# Shaping a nanobody against a tail terminator

The target is a tail terminator protein of bacterial origin, or possibly one domain of it. Its binding site is a patch of strands bearing aromatic and aliphatic side chains, bordered by loops with polar and charged ones.

Target sequence: MLLNDIAAYLQANGVGTVGTDIFLGQLPATPDNVAALFEYAGEPPDLHSNVEYPGLQVLVRNKNYAAGRQKIEQIRNVLHGLTETIVNGRRYLLIRARQSPEALPRDENGRAIFVCNFRVIKEVD

Starting nanobody: QLQLVESGGGLVQAGGSMRLSCAASRNIYYYIVGWHRQAPGKQRELVAKIEGERTDYADSVKGRFTISRDNTKNTVYLQMNSLKVEDTAVYYCAAGIRGLETEYWGQGTQVTVSS

Predicted structure:
């Protein structure tokens, strides 16, 4: 499954720890400094292939702007350009950032928020 | 903060067409953007939304309304064809990001469909 595979990969590459500061499908109120992974609408699958084109969105929140910027850039660098790689037992043909990471308005507690979306081509589960 | 301004509303005869615009004060590529409407005495309802390349529509407007986005203009459109009197409402543009609670809303634009 997409989010589990990506979370495991980020943890294996030193981004953080799943369940501690990397979360799937949610952005919890605490801790302050987190990454959260979301599925979003991807591209239609091909009728006669074993691949799918899901959308991956990564949010980073951090009370320090520079640290948050470094974290979303780290995540982008770990994921962008991944090709023909086995991730958590599934083959990923391509992961590509759709745009450079962008800062969003701060949340109501003044924490910095960053976003990066990725195009993903992977084997079906 | 994100500001949204709707335009393009007005009076149109049934069977006619109209295009609404939602201009954003900054890039909204990462946002889920929706058009909502509220008729007098009724609850506000989602009409159409766009997230990435995916679009979704309320059953009452499928085949007649089309949501689209021009990221170079930070603008989301609602093309409304084959308008009916029951489409009369104030139309609102709303934007949010999955996982964040904050939603941004425009002031609304009136659409009136006369028979």
């Amino acid at each position: 499954m997409l989010l589990n595979d990506i979370a495991a990969y980020l943890q294996a590459n030193g981004v953080g720890t799943v369940g501690t500061d990397i979360f799937l499908g949610q952005l919890p109120a605490t801790p302050d400094n987190v990454a959260a992974l979301f599925e979003y609408a991807g591209e239609p699958p091909d009728l006669h292939s074993n691949v799918e084109y899901p959308g991956l969105q990564v949010l980073v929140r951090n009370k320090n702007y520079a640290a948050g910027r470094q974290k979303i850039e780290q995540i982008r660098n770990v994921l962008h350009g991944l090709t023909e790689t086995i991730v958590n037992g599934r083959r990923y043909l391509l992961i590509r950032a759709r745009q450079s990471p962008e800062a969003l308005p701060r949340d109501e507690n003044g924490r910095a928020i960053f976003v990066c979306n990725f195009r993903v081509i992977k084997e079906v589960d | 903060q994100l500001q949204l301004v709707e335009s393009g509303g007005g009076l149109v005869q049934a069977g006619g067409s109209m295009r609404l615009s939602c201009a954003a004060s900054r890039n909204i590529y990462y946002y889920i953007v929706g058009w909502h409407r509220q008729a007098p005495g009724k609850q506000r309802e989602l009409v159409a939304k766009i997230e990435g390349e995916r679009t979704d529509y309320a059953d009452s407007v499928k085949g007649r309304f089309t949501i689209s986005r021009d990221n170079t203009k930070n603008t989301v459109y609602l093309q409304m064809n084959s308008l009916k009197v029951e489409d009369t409402a104030v139309y609102y543009c709303a934007a949010g990001i999955r996982g964040l609670e904050t939603e941004y809303w425009g002031q609304g634009t009136q659409v009136t469909v006369s028979s």

All structures and binding effects here come from computation rather than experiment. Residues are numbered sequentially along each chain, not by an antibody scheme.

At the start, the nanobody's CDR1 lies along the target loop from R98 to P105, CDR2 sits by target Y40 and A41, and CDR3 covers target F38, L59 and L104. Each variant is built on and compared with the best design so far, the incumbent.

## CDR1 and CDR2 around target Y40 and R98

Y29T/E51Y has lower predicted affinity than the starting design. Binder Y29 normally hydrogen bonds to target R98 and leans on Q99, while binder E51 rests against target Y40. The variant cannot be placed reliably, so its contacts are unknown. Threonine may be too short at 29, or tyrosine too bulky at 51.

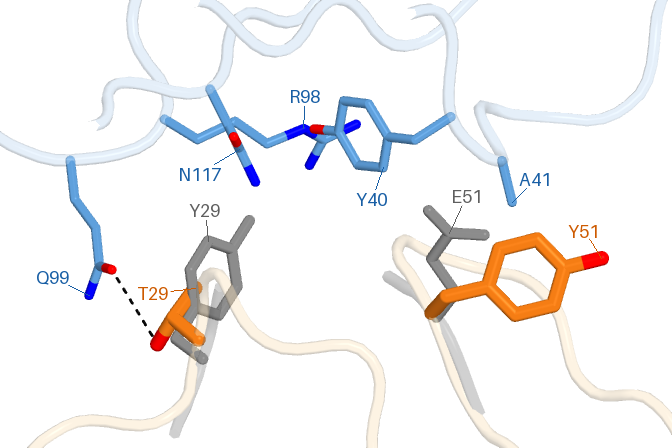
Y29T/E51Y near target Y40, R98 and Q99, with old side chains in gray, new ones in orange and target residues in blue. Each close-up shows one of several predicted models, with close polar atoms joined by dashes; the text goes by what most predictions agree on, which may be fewer bonds.

R26Y/E51Y/E53Q/G99M also scores below the starting design. It replaces binder R26, which hydrogen bonds to the backbone of target A103, and removes the charge that binder E53 uses in a salt bridge with target R98. Methionine adds bulk where binder G99 grazes target L27 and F38. No dependable binding geometry emerges to help separate these effects.

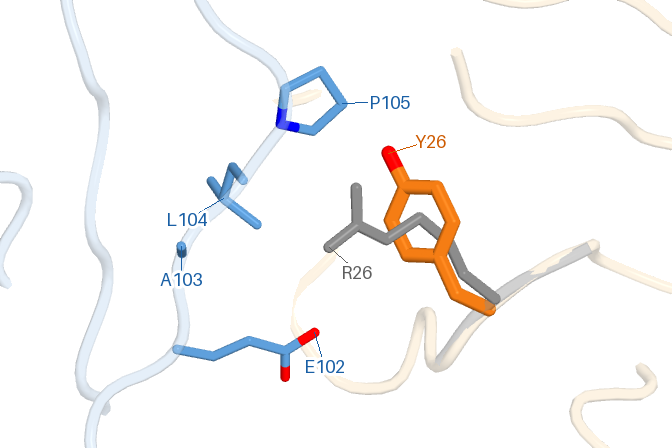
R26Y, overlaid on the earlier design's pose, beside target E102, A103, L104 and P105.

G52V/G96Y outperforms the starting design in silico and becomes the incumbent. Valine at binder position 52 packs against target Y40, a ring that glycine only brushes. Position 96 in CDR3 makes no lasting target contact as either residue. The extra packing is a plausible explanation, though Y96 could act indirectly by shaping its loop.

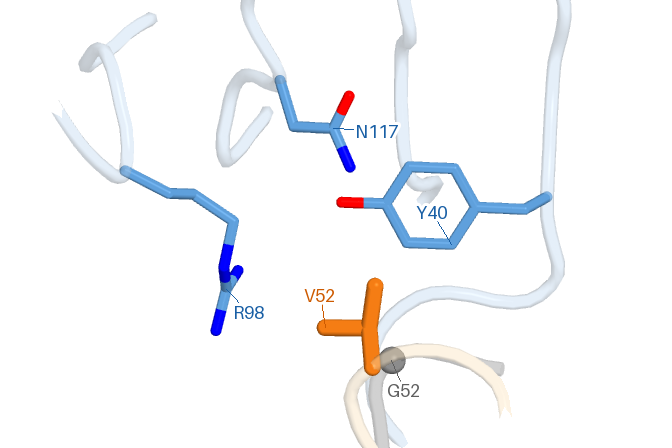
G52V with target Y40, R98 and N117.

Predicted affinity is far lower for R26N/Y29I/Y30T/R54Y. In the incumbent, binder R26 forms a salt bridge with target E102, and binder Y29 hydrogen bonds to target R98. Binder Y30 bonds to the target's S100 backbone and lies across E102, V115, C116 and N117, while binder R54 touches target A41. The variant's placement is uncertain, but shrinking so much of CDR1 probably strips away both polar bonds and buried surface.

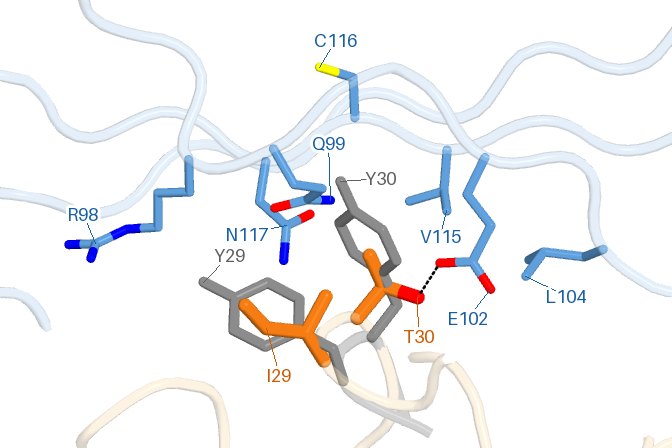
Y30T and Y29I among target R98, Q99, E102, V115 and N117.

## The flanks at target A41 and L59

R54F/L100Y is computed to be strongly unfavorable. Aromatic rings replace binder R54, which lies against target A41, and binder L100, which meets target L59. Rigid rings may fit these spots less well than flexible arginine and compact leucine, but without a trustworthy model of the complex this remains a guess.

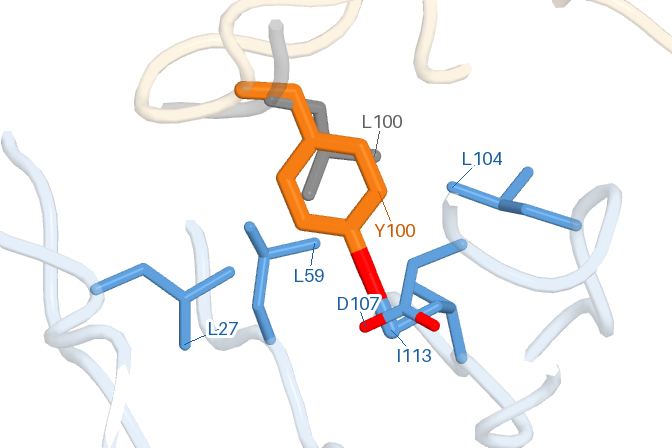
L100Y near target L27, L59, L104 and I113.

## CDR1 along the target's R98 to E102 stretch

Y29D/V52G scores far above the incumbent and takes its place, with Y96 carried along. Binder D29 trades tyrosine's hydrogen bond to target R98 for a salt bridge, and its backbone bonds to target Y40. The restored binder G52 gives up valine's packing for a backbone hydrogen bond to that same tyrosine.

The neighbors adjust too. Binder N27 and Y30 gain hydrogen bonds to target Q99, and the Y30 backbone bonds to target Q57, although contact with target C116 goes. A short acid facing the arginine seems to let CDR1 settle into a richer polar network, but the mutations share the credit.

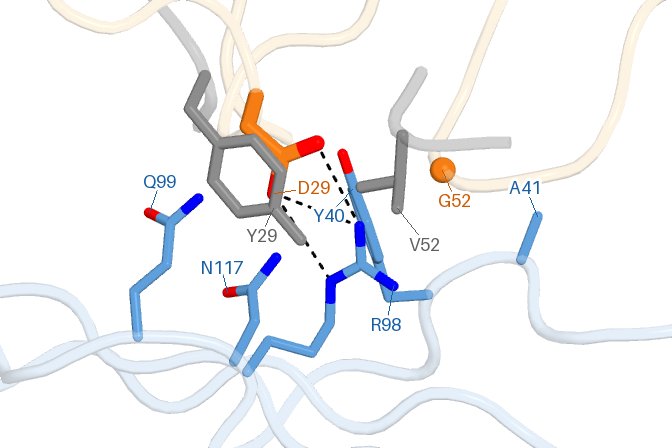
Y29D/V52G beside target Y40, R98 and Q99.

N27D/Y30F scores about level with the incumbent, which stays. Binder D27 keeps the hydrogen bond to target Q99, but puts a negative charge beside target E102 where asparagine makes a bond. Binder F30 lacks tyrosine's bonds to target Q99 and S100, yet retains the ring packing and the backbone bond to Q57. The backbone of binder Y31 gains a bond to target Y40, which may offset the losses.

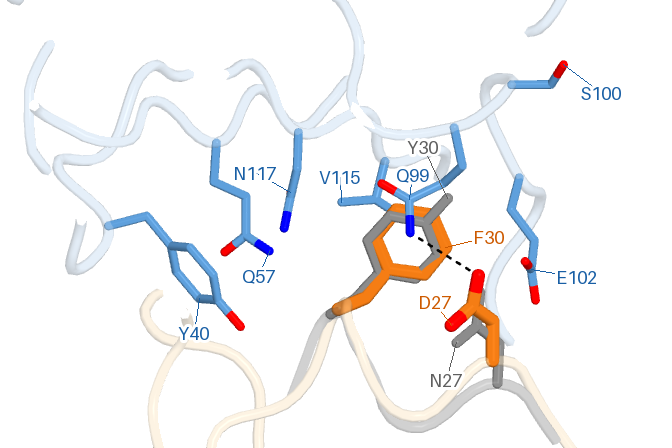
N27D/Y30F with target Q57, Q99, S100, E102 and V115.

D29Y/Y30F/I32V/E101N is inferior by the score. Binder Y29 lies against target R98, Q99 and N117 but cannot form the salt bridge, and binder F30 again lacks the hydroxyl. Binder position 32 stays out of contact, while N101 removes a like-charge pairing with target E108. Elsewhere, binder R98 loses its bond to the backbone of target E39. Since the previous variant tolerates F30, losing D29 is the likelier cause.

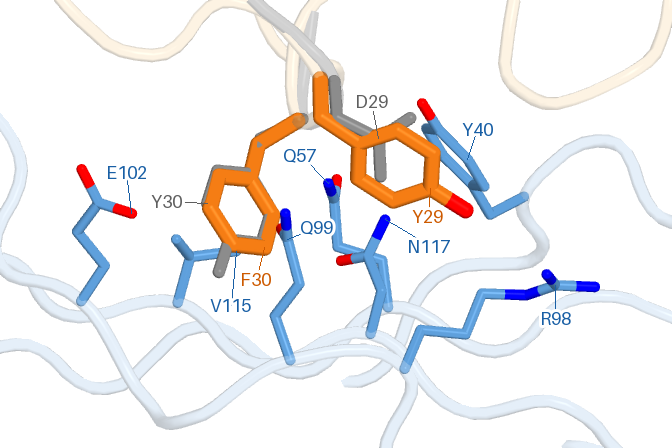
Y30F and D29Y near target Y40, R98, Q99 and N117.

## CDR3 and CDR2 across the target's strands

N27S/I97L underperforms in silico. Binder S27 loses asparagine's hydrogen bonds to target Q99 and E102. Binder L97 only skims target L59 and L104, where isoleucine packs, suggesting that branching matters even between side chains of equal size. The salt bridge from binder D29 to target R98 also disappears, so the effects may spread beyond the mutated sites.

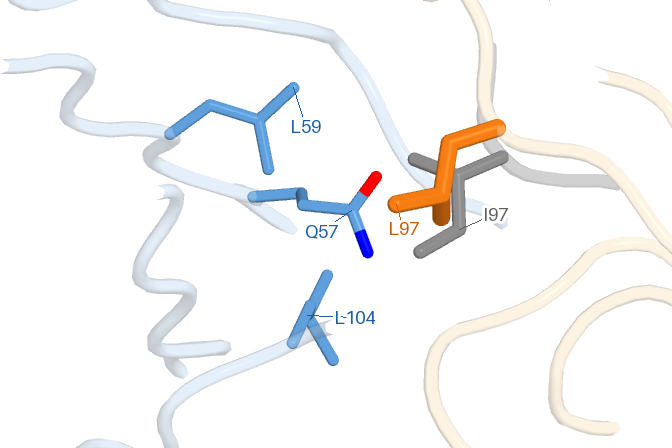
I97L with target Q57, L59 and L104.

Y31I/E51L/G52I/R98I scores far below the incumbent. Beforehand, binder Y31 lightly touches the target, E51 rests on target Y40 and A41, and the binder's G52 backbone bonds to target Y40. Binder R98 lies on target F38 and bonds to the E39 backbone. The variant has no reliable placement. These branched side chains may crowd the surface around target Y40, despite being hydrophobic.

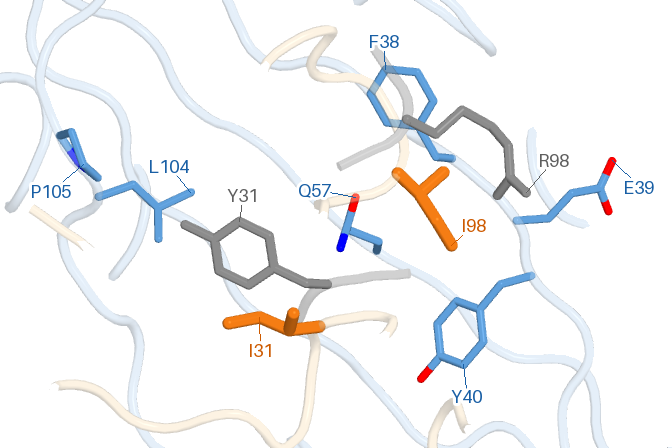
R98I and Y31I near target F38, E39, Y40 and L104.

With D29Y/G52Y/R98T/E101R, predicted affinity is lower. Binder Y52 gains packing against target Y40, R98 and N117, plus a hydrogen bond to N117. However, binder Y29 forfeits the salt bridge, T98 no longer reaches target F38, and binder R101 finds no steady partner. Binder N27 and Y30 also lose their earlier bonds to target Q99, with Y30 shifting to its backbone. The new contacts apparently do not repay these losses.

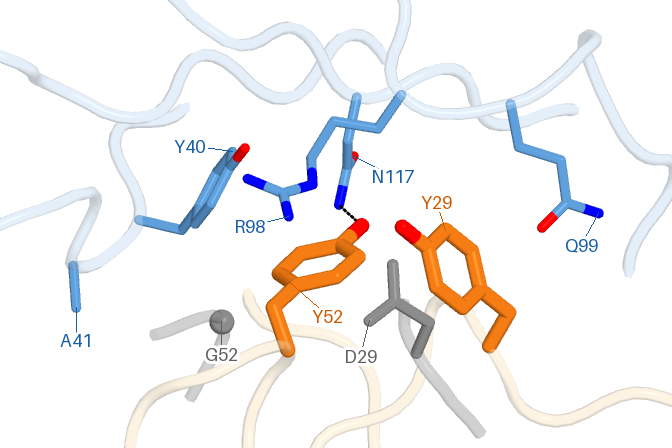
D29Y and G52Y among target Y40, R98, Q99 and N117.

E51I/E53D/R54G/R98M is superior by the score, and all its mutations pass into the new incumbent. Binder M98 gives up arginine's bond to target E39 but spreads across F38, Y40 and Q57, an aromatic-rich surface that should suit a flexible, nonpolar chain. Binder I51 stays on target Y40, and binder D53 keeps the salt bridge to target R98 despite sitting near the acidic E43.

Binder G54 largely releases target A41, and binder D29 loses its backbone bond to target Y40. Better nonpolar packing may outweigh these costs, though no mutation is tested alone.

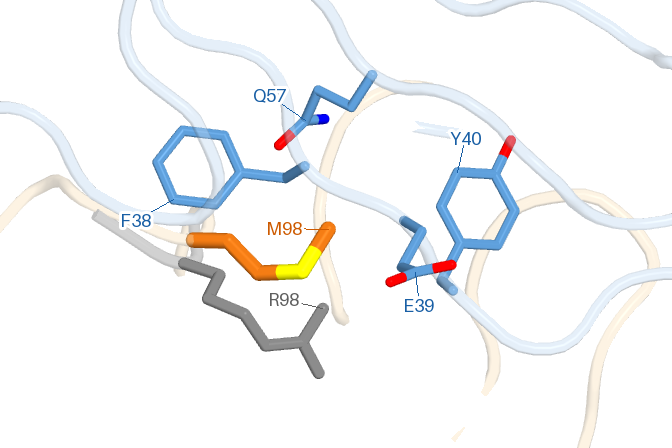
R98M beside target F38, E39, Y40 and Q57.

I51Y/D53G/G54F/G99L underperforms by a wide margin in silico. It removes the salt bridge from binder D53 to target R98 and enlarges binder I51 next to target Y40. It also fills out glycines that graze target A41 and G42 on one side, and L27 and F38 on the other. Crowding and lost charge pairing are both plausible, but the modelled complex is too uncertain to tell.

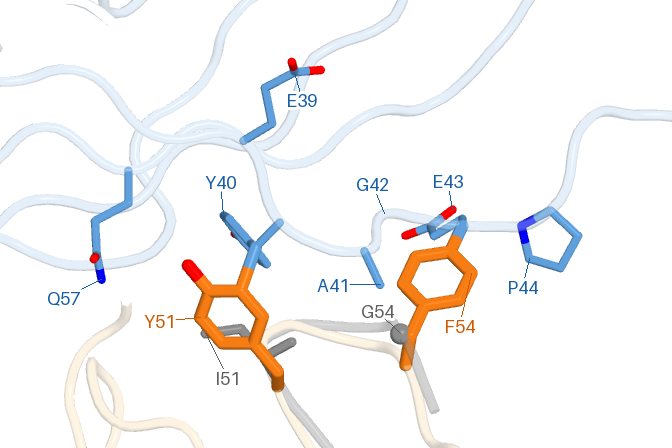
I51Y and G54F near target Y40, A41, G42 and E43.

N27G/I97A is computed to be highly unfavorable. Glycine has no amide to reproduce binder N27's bonds to target Q99 and E102, and alanine is probably too small to span target L59 and L104 as binder I97 does. No convincing pose results. As with N27S/I97L, these positions change together, so their contributions cannot be separated.

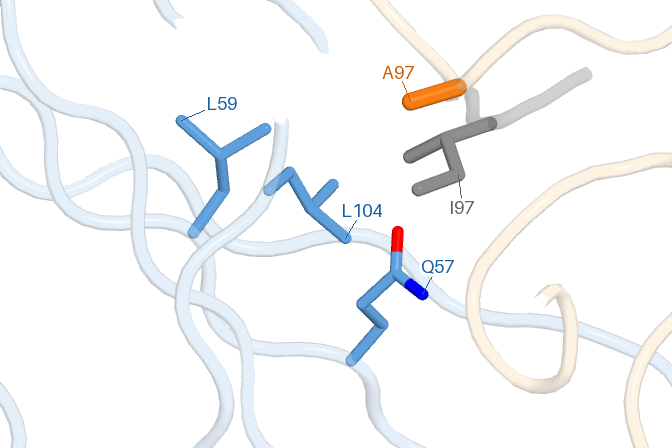
I97A with target Q57, L59 and L104.

## The surface spanning target F38, Y40 and R98

Predicted affinity is much lower with G52D/G99W. Both glycines barely reach the target, and both replacements add contacts: binder D52 bridges to target R98 and hydrogen bonds to Y40 and N117, while binder W99 rests on target F38.

Meanwhile, binder D29 loses its own salt bridge to target R98, and binder R26 and N27 lose bonds to target A103 and Q99, respectively. The added acid may compete for the arginine, or the added bulk may displace CDR1.

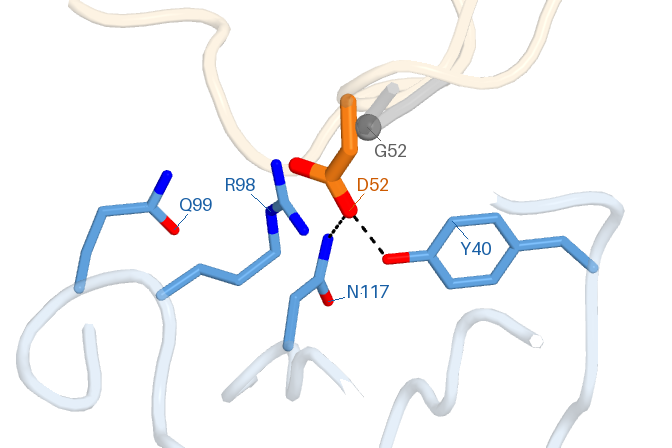
G52D among target Y40, R98, Q99 and N117.

D29E/Y31G/G54Q/M98L is far inferior by the score. It lengthens the acid paired with target R98, deletes the binder ring now resting on target L104, and adds a side chain near target A41. Leucine also has less reach than methionine for covering target F38, Y40 and Q57. Any of these could matter, and the uncertain placement leaves the cause open.

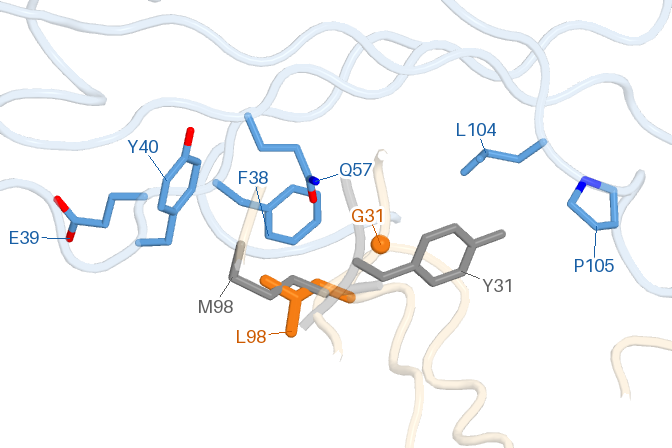
M98L and Y31G near target F38, Y40, Q57 and L104.

D29Y/G52P/D53E/G54R scores far below the incumbent. Binder E53 keeps a salt bridge to target R98 and adds a hydrogen bond to Y40. Binder P52 and R54 gain packing against target R98 and A41, respectively. But binder Y29 swaps its salt bridge for a bond to the backbone of target R98, binder R26 loses its bridge to target E102, and binder N27 lets go of target Q99 and E102. Gains in CDR2 again seem unable to cover losses in CDR1.

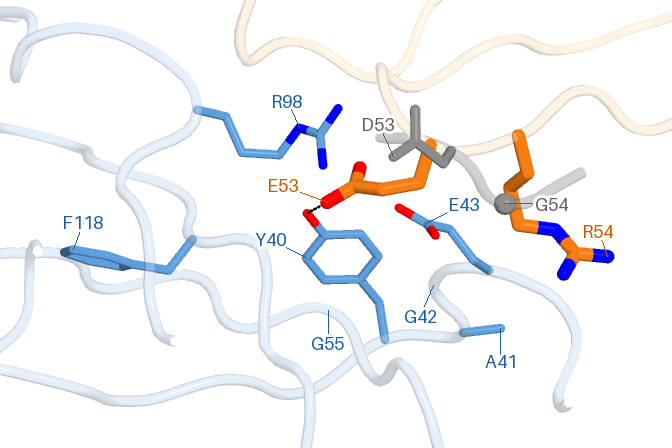
D53E and G54R beside target Y40, A41, G42, E43 and R98.

## What this target wants from a binder

The best design overall carries Y29D/E51I/E53D/R54G/G96Y/R98M. Its predicted affinity is far higher than the starting nanobody's, and its interface is modelled with confidence.

Final nanobody: QLQLVESGGGLVQAGGSMRLSCAASRNIDYYIVGWHRQAPGKQRELVAKIIGDGTDYADSVKGRFTISRDNTKNTVYLQMNSLKVEDTAVYYCAAYIMGLETEYWGQGTQVTVSS

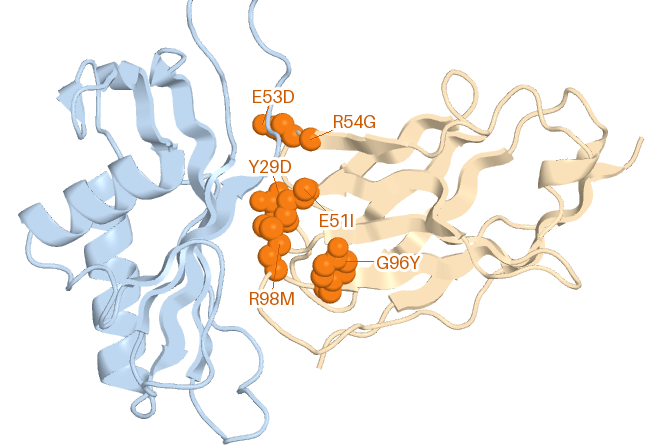
The final complex, with the target in pale blue, the binder in pale orange and side chains that differ from the start as orange spheres.

The predictions favor an intact polar network in CDR1. Binder R26 pairs with target E102, binder N27 bonds to target Q99 and E102, and a short acid at binder position 29 faces target R98, joined by another acid at 53. An aromatic ring at binder position 30 covers target V115 and N117, and its hydroxyl appears dispensable in at least one setting.

Over the nonpolar surface, they favor aliphatic side chains of suitable shape: binder I97 on target L59 and L104, binder L100 on target L59 and I113, binder M98 across target F38 and Y40, and binder I51 on target Y40. Binder Y31 adds a ring against target L104.

The predictions argue against trimming CDR1's contact residues or binder I97, and against tyrosine at binder position 51, rings at 54 or bulk at 99, although all of these appear only in combined mutations. Once D29 is in place, every variant that replaces binder G52 scores lower. Above all, they disfavor new contacts that come at the expense of CDR1's hold on target R98, Q99 and E102.